Engineer: The site on this target is mostly the face of its helices, where greasy side chains sit among acidic and basic ones, with a few polar loop residues at the edge. A binder has to cover the grease without burying a charge that has no partner. What are we working with?

Analyst: The target is a type I restriction modification DNA specificity domain-containing protein from bacteria, a family whose members recognize the DNA sequence their enzyme acts on. The binder is a 63-residue miniprotein with three helices facing the site. Every structure and every binding outcome we discuss is computed by a model, and none is an experimental finding.

Target sequence: MTSLGMISKVITKGTTPRGGNVSYTSSGIGFLRAENILGYDKLNLDNLKYVDDKTHTGFLKRSILESNDILITIAGTLGRTAIVTESALPLNTNQAVALIRLVTTKFVNIKYLIYAINSSKIKKDLLHQEVAMAIPNLSLENIYDCKIPLPPIEEQNRISEVIDKIFVVLDIIEQSLN

Starting binder, our first reference: MKKLEEIVKEDDFDIDKVVELFNELVKEIDNVEESYIVEDIFEKKIKRLVELKKKKKKKKKKK

Here is the predicted structure of the unmutated complex.
């Protein structure tokens, strides 16, 4: 067992630009909100908001996203995840979304980590649902302290491959039932 | 892999065949401690499929 904090070099969140809608532009740097975070590894980039480069590199400097950042929603619908892909960059995000940047991916399979975070046991501990108290937001401390089992990389790879196979089959069956 | 393709090609899935596939896939995992991650994801998906199958059955009865 390790914690997300022990394997990460960055755990932080975005900020809403000053002025709200006035700060958004028609094109530029993509600006993610909680609705763009679909779960597991998925981003939805449809109808994306944008900010200009000055805002991105200035006011929003803390939350400049990088490839392989793990995103997690921390306000509104809590605990949905995504992985930032190179093709989606450049991106920034608001205060409803936290980013987790790993120290290295040499010993951590990022898909395994996403699947572990989304398991009911780990998600329950992250969200403190067992205590029946509503936490209105996830804190960065909750994310930092989240305990994750970290087997040898080869086992992480086997687990992620098994889950990927399960998703391929079951998602296709689900589509056929609609 | 072959079993996955066979299940996908069926028009009306059989839950027992899907469970059998799951049991074969989990044999590839060496460590019991992490197996709950795979089991949890599978269980969530199966529950969803059972609910969708119930909805489809109700729509057929309305004919």
């Amino acid at each position: 067992m390790t914690s997300l904090g022990m394997i990460s070099k960055v755990i932080t969140k975005g900020t809403t630009p000053r002025g709200g809608n006035v700060s958004y532009t028609s094109s530029g740097i993509g600006f993610l909100r909680a609705e763009n975070i679909l779960g597991y590894d998925k981003l939805n980039l449809d109808n994306l908001k944008y900010v200009d480069d000055k805002t991105h590199t200035g006011f929003l400097k803390r939350s400049i996203l990088e490839s392989n950042d793990i995103l997690i929603t921390i306000a509104g619908t809590l605990g949905r995840t995504a992985i930032v892909t190179e093709s989606a960059l450049p991106l920034n995000t608001n205060q409803a979304v936290a980013l987790i940047r790993l120290v290295t991916t040499k010993f951590v399979n990022i898909k395994y980590l996403i699947y572990a975070i989304n398991s009911s046991k780990i998600k329950k501990d992250l969200l403190h649902q067992e205590v029946a108290m509503a936490i209105p937001n996830l804190s960065l401390e909750n994310i930092y302290d989240c305990k994750i089992p970290l087997p040898p990389i080869e086992e992480q790879n086997r687990i992620s491959e098994v889950i990927d196979k399960i998703f391929v089959v079951l998602d296709i069956i689900e589509q056929s039932l609609n | 892999m072959k079993k996955l393709e066979e299940i996908v090609k069926e028009d009306d899935f059989d839950i027992d065949k899907v469970v059998e596939l799951f049991n074969e896939l989990v044999k590839e995992i060496d460590n019991v401690e992490e197996s709950y991650i795979v089991e949890d994801i599978f269980e969530k998906k199966i529950k969803r499929l059972v609910e969708l199958k119930k909805k489809k059955k109700k729509k057929k009865k309305k004919k």

Engineer: Start with D30G, in the loop before the binder's third helix. D30 has a salt bridge with the target's R158 and a backbone hydrogen bond to E155, but its own negative charge also sits near E155. Is predicted binding worse or better with glycine?

Analyst: Better, by the prediction, so D30G joins the reference. G30 makes no lasting contact with the target, and even the R158 salt bridge is gone. Relief from the repulsion between D30 and E155 probably outweighs that loss.

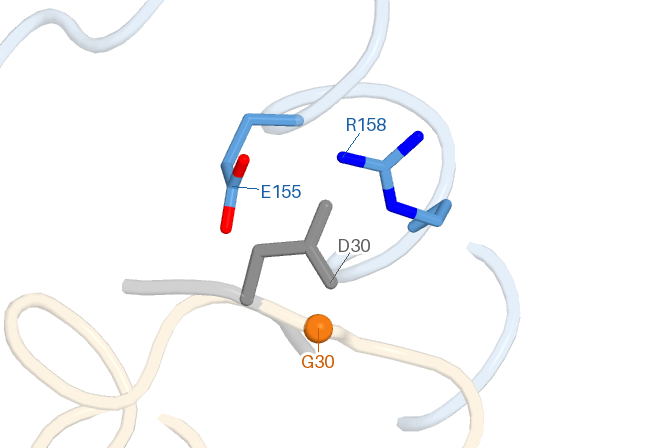
Close-up of D30G beside the target's E155 and R158, with the old side chain in gray, the new one in orange and the target's residues in blue. Dashes in these pictures mark polar contacts in a single prediction; the discussion ignores those that don't recur across predictions.

Engineer: Next is I37T, on the third helix. I37 nestles against the target's Y112, Y115, A116 and S119. I'm curious whether threonine is expected to leave the target bound more firmly than the reference does.

Analyst: No, far less firmly, according to the model; the reference stands. T37 has no reliable predicted placement, so there are no new contacts to read. Threonine is smaller and more polar than isoleucine, which likely suits this greasy pocket poorly.

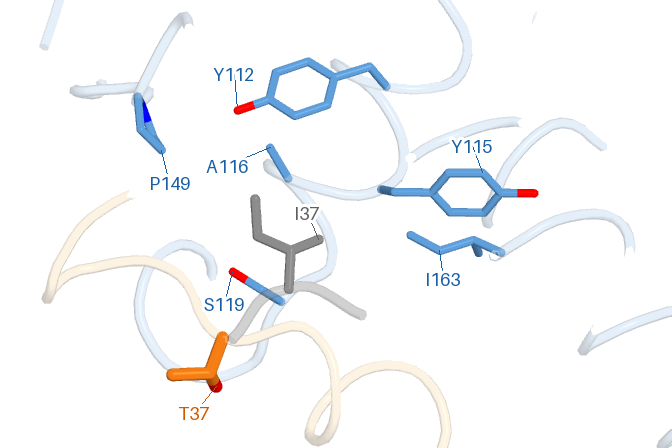
Close-up of I37T, with the target's Y112, Y115, A116, S119, P149 and I163.

Engineer: Now a double variant on the third helix, E34D+D40N. E34 rests on the target's P149 and P151. D40 touches S119 and S120, and its side chain hydrogen-bonds to S120, backbone included. Would this count as affinity-maturing?

Analyst: No, it is predicted to erode affinity badly, and the reference is kept. Neither new residue is placed with any confidence. Losing D40's negative charge may hurt, but E34 changes too, so the blame can't be assigned.

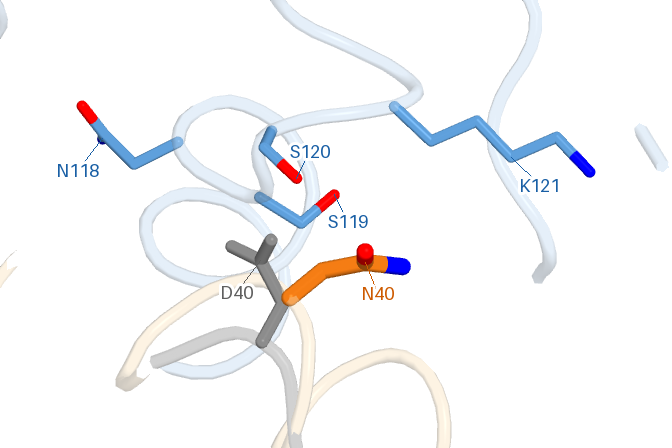
Close-up of D40N, with the target's N118, S119, S120 and K121.

Engineer: I41L is one helix position further on. I41 lies against the target's Y40, Y115, I163 and F167. Does the model rank binding worse or better with leucine?

Analyst: Much better, and L41 enters the reference. Leucine keeps all four contacts and adds N118. That is a small change for so large a predicted gain, and the contacts alone don't explain it.

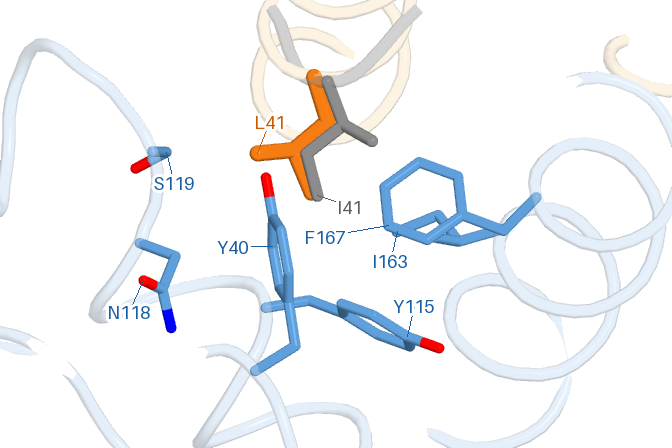
Close-up of I41L, with the target's Y40, Y115, N118, S119, I163 and F167.

Engineer: K44R, also on the third helix, swaps one positive side chain for another. K44 hydrogen-bonds to the backbone of the target's N118. Is the target predicted to be held more firmly with arginine?

Analyst: No, just as firmly, so the reference is unchanged. R44 makes the same hydrogen bond to N118's backbone, and the positive charge is retained, which probably accounts for the flat result.

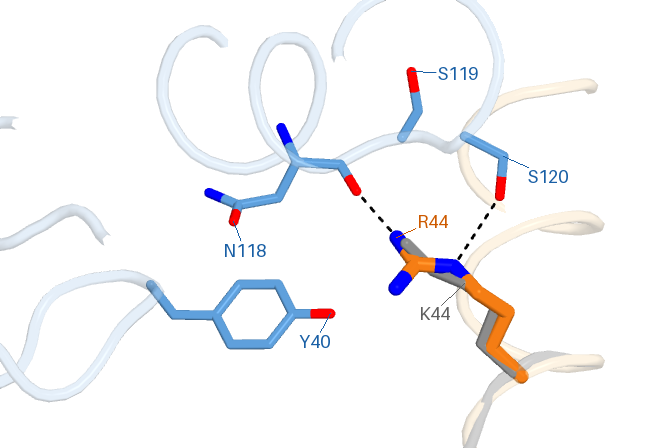
Close-up of K44R, with the target's Y40, N118, S119 and S120.

Engineer: Further down that helix, L49V trims a leucine that touches the target's L170, I173, E174 and L177. Would you expect it to mature affinity?

Analyst: No, predicted affinity erodes, and L49 stays in the reference. V49 reaches only I173. The smaller side chain likely leaves part of the greasy surface uncovered, even though K45 gains a salt bridge with E174.

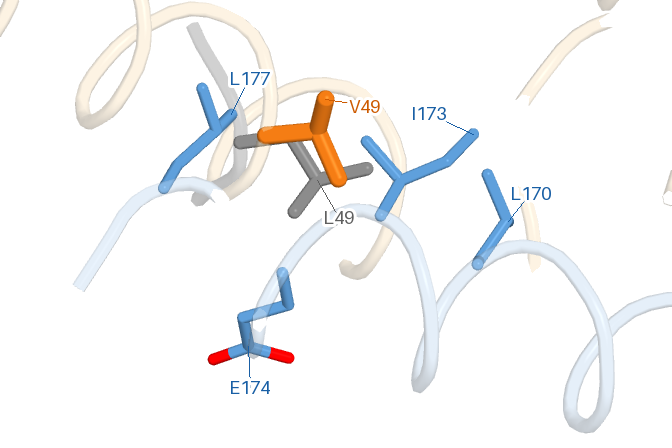
Close-up of L49V, with the target's L170, I173, E174 and L177.

Engineer: Then F22H+I37M. F22, on the second helix, covers the target's I166, while I37 still sits against Y112, Y115, A116 and S119. Is the computed binding worse or better?

Analyst: Far worse, and the reference holds. H22 loses its grip on the target, and M37 keeps only Y112 and A116. Histidine's greater polarity may suit I166 poorly, but the two substitutions can't be separated here.

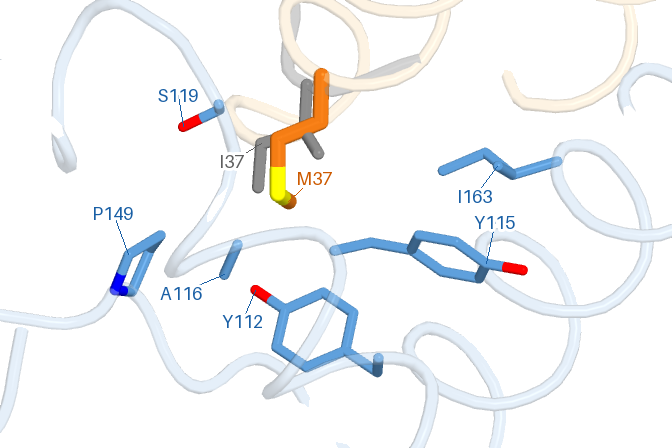
Close-up of I37M, with the target's Y112, Y115, A116, S119, P149 and I163.

Engineer: Back to position 49 with L49I, which keeps the side chain greasy and the same size. The leucine's contacts are still L170, I173, E174 and L177. Is the target predicted to be bound more firmly?

Analyst: No, less firmly, so leucine remains in the reference. I49 keeps L170, I173 and E174 but loses L177. Valine loses L177 as well, so a different side-chain shape may simply cover this spot less fully.

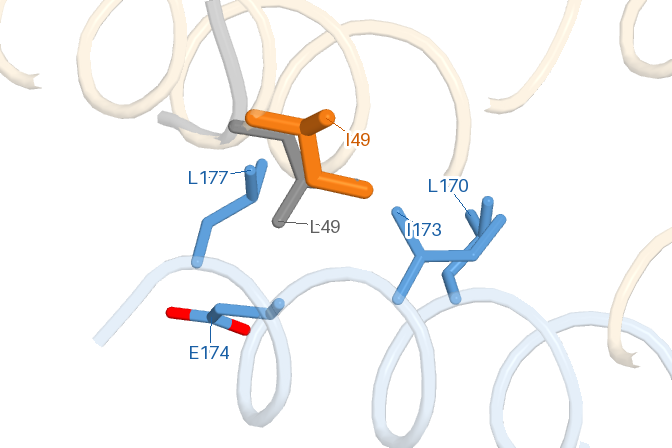
Close-up of L49I, with the target's L170, I173, E174 and L177.

Engineer: D40H tests position 40 by itself. The aspartate touches the target's S119 and S120, with side-chain hydrogen bonds to S120. Does histidine look affinity-maturing?

Analyst: No, the model has affinity eroding sharply, and D40 stays. H40 meets S120 through backbone hydrogen bonds and leans on K121 instead. The loss of the acidic side chain and its hydrogen bonds is the likely cause.

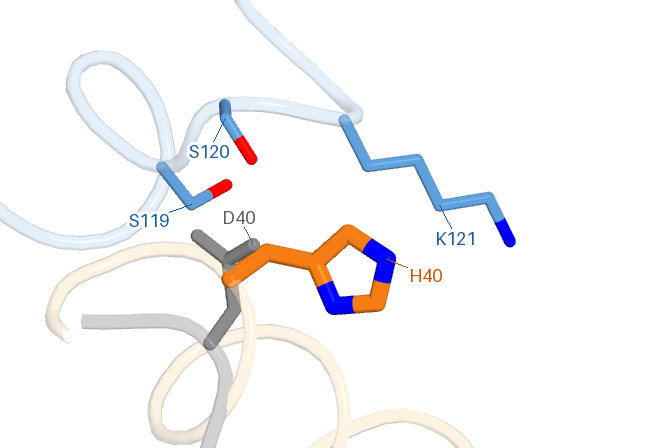
Close-up of D40H, with the target's S119, S120 and K121.

Engineer: R48K+L52Y falls near the end of the third helix. R48 has a salt bridge with the target's E174, and L52 touches E174 and L177. Is predicted binding worse or better?

Analyst: Worse, and the reference doesn't move. K48 only grazes E174. Y52 keeps L177 and gains contact and a hydrogen bond with N178, but loses E174. The weakened charge pairing may matter, though the pair can't be split.

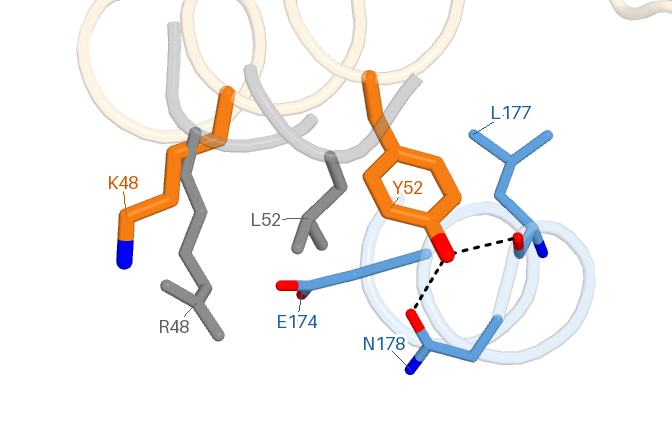
Close-up of R48K and L52Y, with the target's E174, L177 and N178.

Engineer: F13Q+K45R is next. F13, in a loop, covers the target's I173 and L177. K45 lies along F167 and L170 and has a salt bridge with D171. Is this variant expected to bind more firmly than the reference?

Analyst: No, about as firmly, so nothing is adopted. Q13 has no lasting contact, while R45 keeps K45's partners and adds a salt bridge with E174. A loss of grease may be offset by a gain in charge pairing, but that is only a guess.

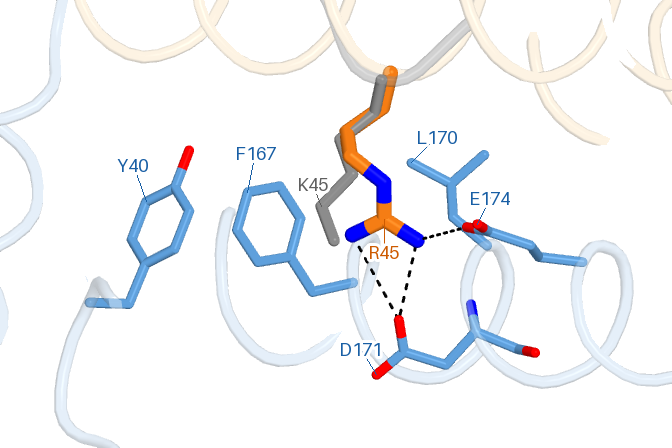
Close-up of K45R, with the target's Y40, F167, L170, D171 and E174.

Engineer: R48E reverses the charge that pairs with the target's E174. Would it be considered affinity-maturing?

Analyst: No, predicted affinity erodes, and R48 is retained. E48 has no stable contact. Two negative charges should repel, and K45's new salt bridge with E174 doesn't make up for it.

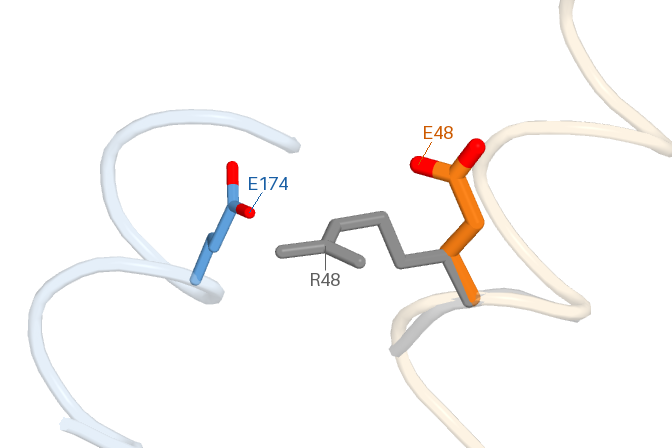
Close-up of R48E, with the target's E174.

Engineer: L4I is on the first helix, where L4 touches the target's V169 and I172. Does the model put binding worse or better?

Analyst: Neither; it is essentially unchanged, and so is the reference. I4 touches the same two residues, as might be expected from a greasy side chain of equal size.

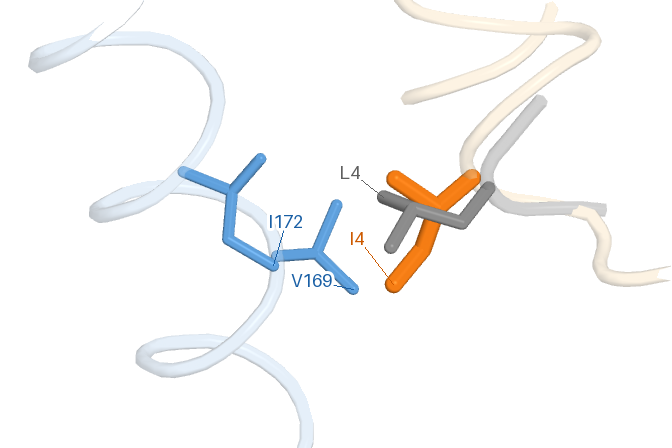
Close-up of L4I, with the target's V169 and I172.

Engineer: Take F22A+K45P. F22 covers the target's I166, and K45 has F167, L170 and the D171 salt bridge. I'd like your view on whether the target is predicted to be held more firmly.

Analyst: No, less firmly, and the reference stays. A22 hardly meets I166, P45 keeps only F167, and the whole binder shifts on the target. Lost bulk and lost charge could both contribute, but their shares are unknown.

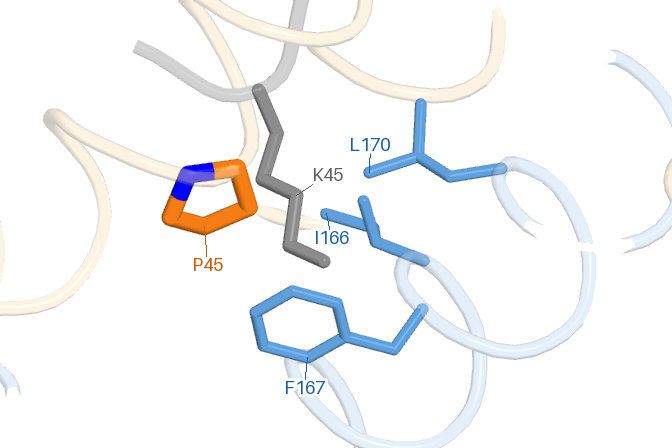
Close-up of K45P, with the old binder laid onto the new pose and the target's I166, F167 and L170.

Engineer: F42M+L49F changes two greasy residues of the third helix. F42 meets the target's I166 and L170; L49 meets L170, I173, E174 and L177. Is this an affinity-maturing pair?

Analyst: No, it is predicted to erode affinity severely, so both originals remain. Neither new side chain gets a dependable position, so the contacts can't say why. The larger phenylalanine may not fit at 49, but F42M is equally open to suspicion.

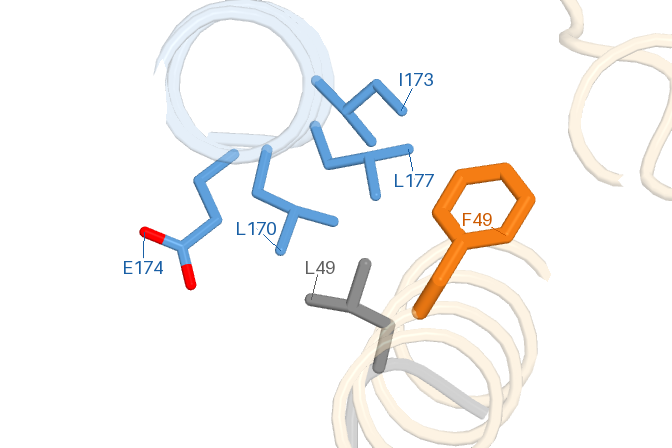
Close-up of L49F, with the target's L170, I173, E174 and L177.

Engineer: Y36W+V38A sits at the start of the third helix. Y36 makes only marginal contact with the target's I122 and P149, while V38 touches I163. Worse or better, by the prediction?

Analyst: Better, and both substitutions enter the reference. W36 now lies against S119, K121 and I122, and A38 still touches I163. Tryptophan's larger aromatic surface is a plausible reason, but neither change is tested alone.

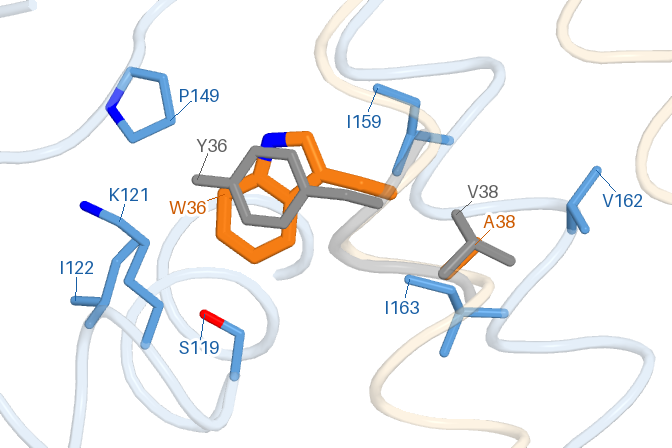
Close-up of Y36W and V38A, with the target's S119, K121, I122, P149, I159, V162 and I163.

Engineer: E34S+L41I puts isoleucine back at 41. E34 touches the target's P149 and P151 with its charge near E155; L41 meets Y40, Y115, N118, I163 and F167. Does the model expect firmer binding?

Analyst: No, weaker binding, so E34 and L41 stay. S34 keeps only P151, perhaps because it is smaller. I41 has the same partners as L41, so the contacts show no cost there.

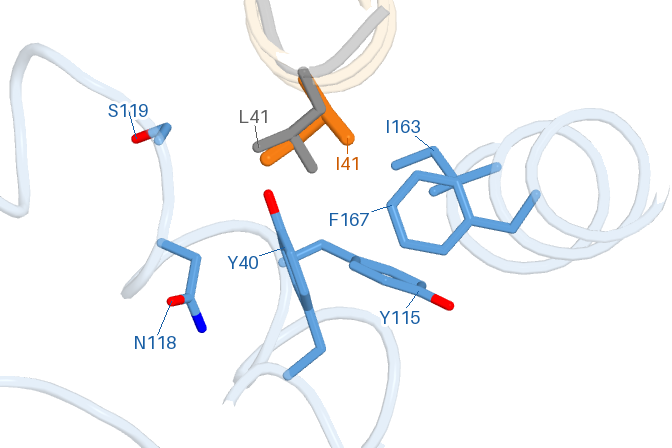
Close-up of L41I, with the target's Y40, Y115, N118, S119, I163 and F167.

Engineer: Finally K53I, near the end of the third helix, where K53 just brushes the target's L177. Does it mature affinity?

Analyst: No, predicted affinity stays flat, and the reference is kept. I53 sits more fully on L177, as a greasy side chain might, but F13 loses its own contact there, which may cancel the benefit.

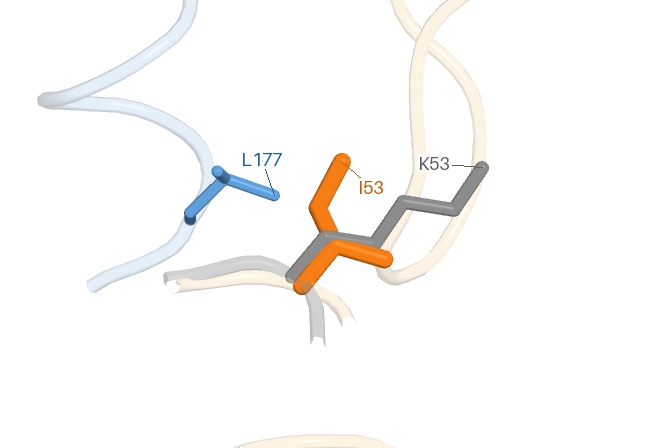
Close-up of K53I, with the target's L177.

Engineer: So which design ends up best?

Analyst: The reference carrying D30G, I41L, Y36W and V38A, which is predicted to bind far better than the starting binder.

Final binder: MKKLEEIVKEDDFDIDKVVELFNELVKEIGNVEESWIAEDLFEKKIKRLVELKKKKKKKKKKK

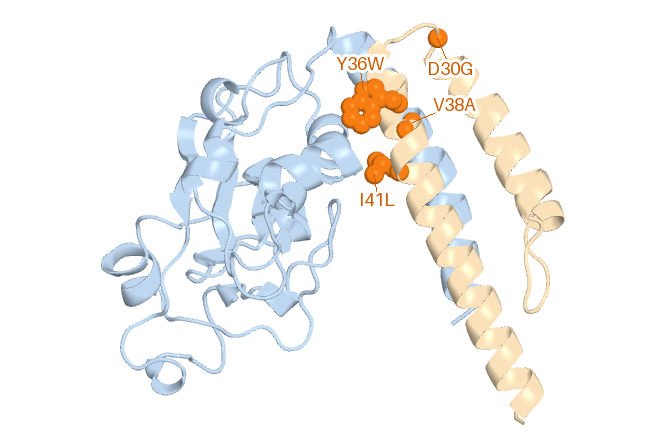
The whole final complex, with the target in pale blue, the binder in pale orange and the side chains that differ from the start as orange spheres.

Engineer: What does this target want from a binder?

Analyst: The predictions favor a greasy third helix with charges placed precisely. Leucine is preferred at 41 and 49: at 49, valine and isoleucine each rank worse alone. Position 37 wants isoleucine; threonine alone is very costly, and methionine fails alongside F22H. Position 40 wants aspartate for the target's S120, since histidine alone ranks far worse and asparagine fails in a pair. Position 48 wants a positive charge facing E174, with arginine the safer choice, though lysine is tested only beside L52Y.

Near E155, removing the binder's negative charge at 30 helps, but that isn't a general rule: both variants that replace E34 rank worse, each with a second change. Tryptophan at 36 with alanine at 38 is favored as a pair. Positions 4, 44 and 53 tolerate the single swaps tried. What to avoid is polar or undersized side chains against the greasy helices, and negative charge facing E174.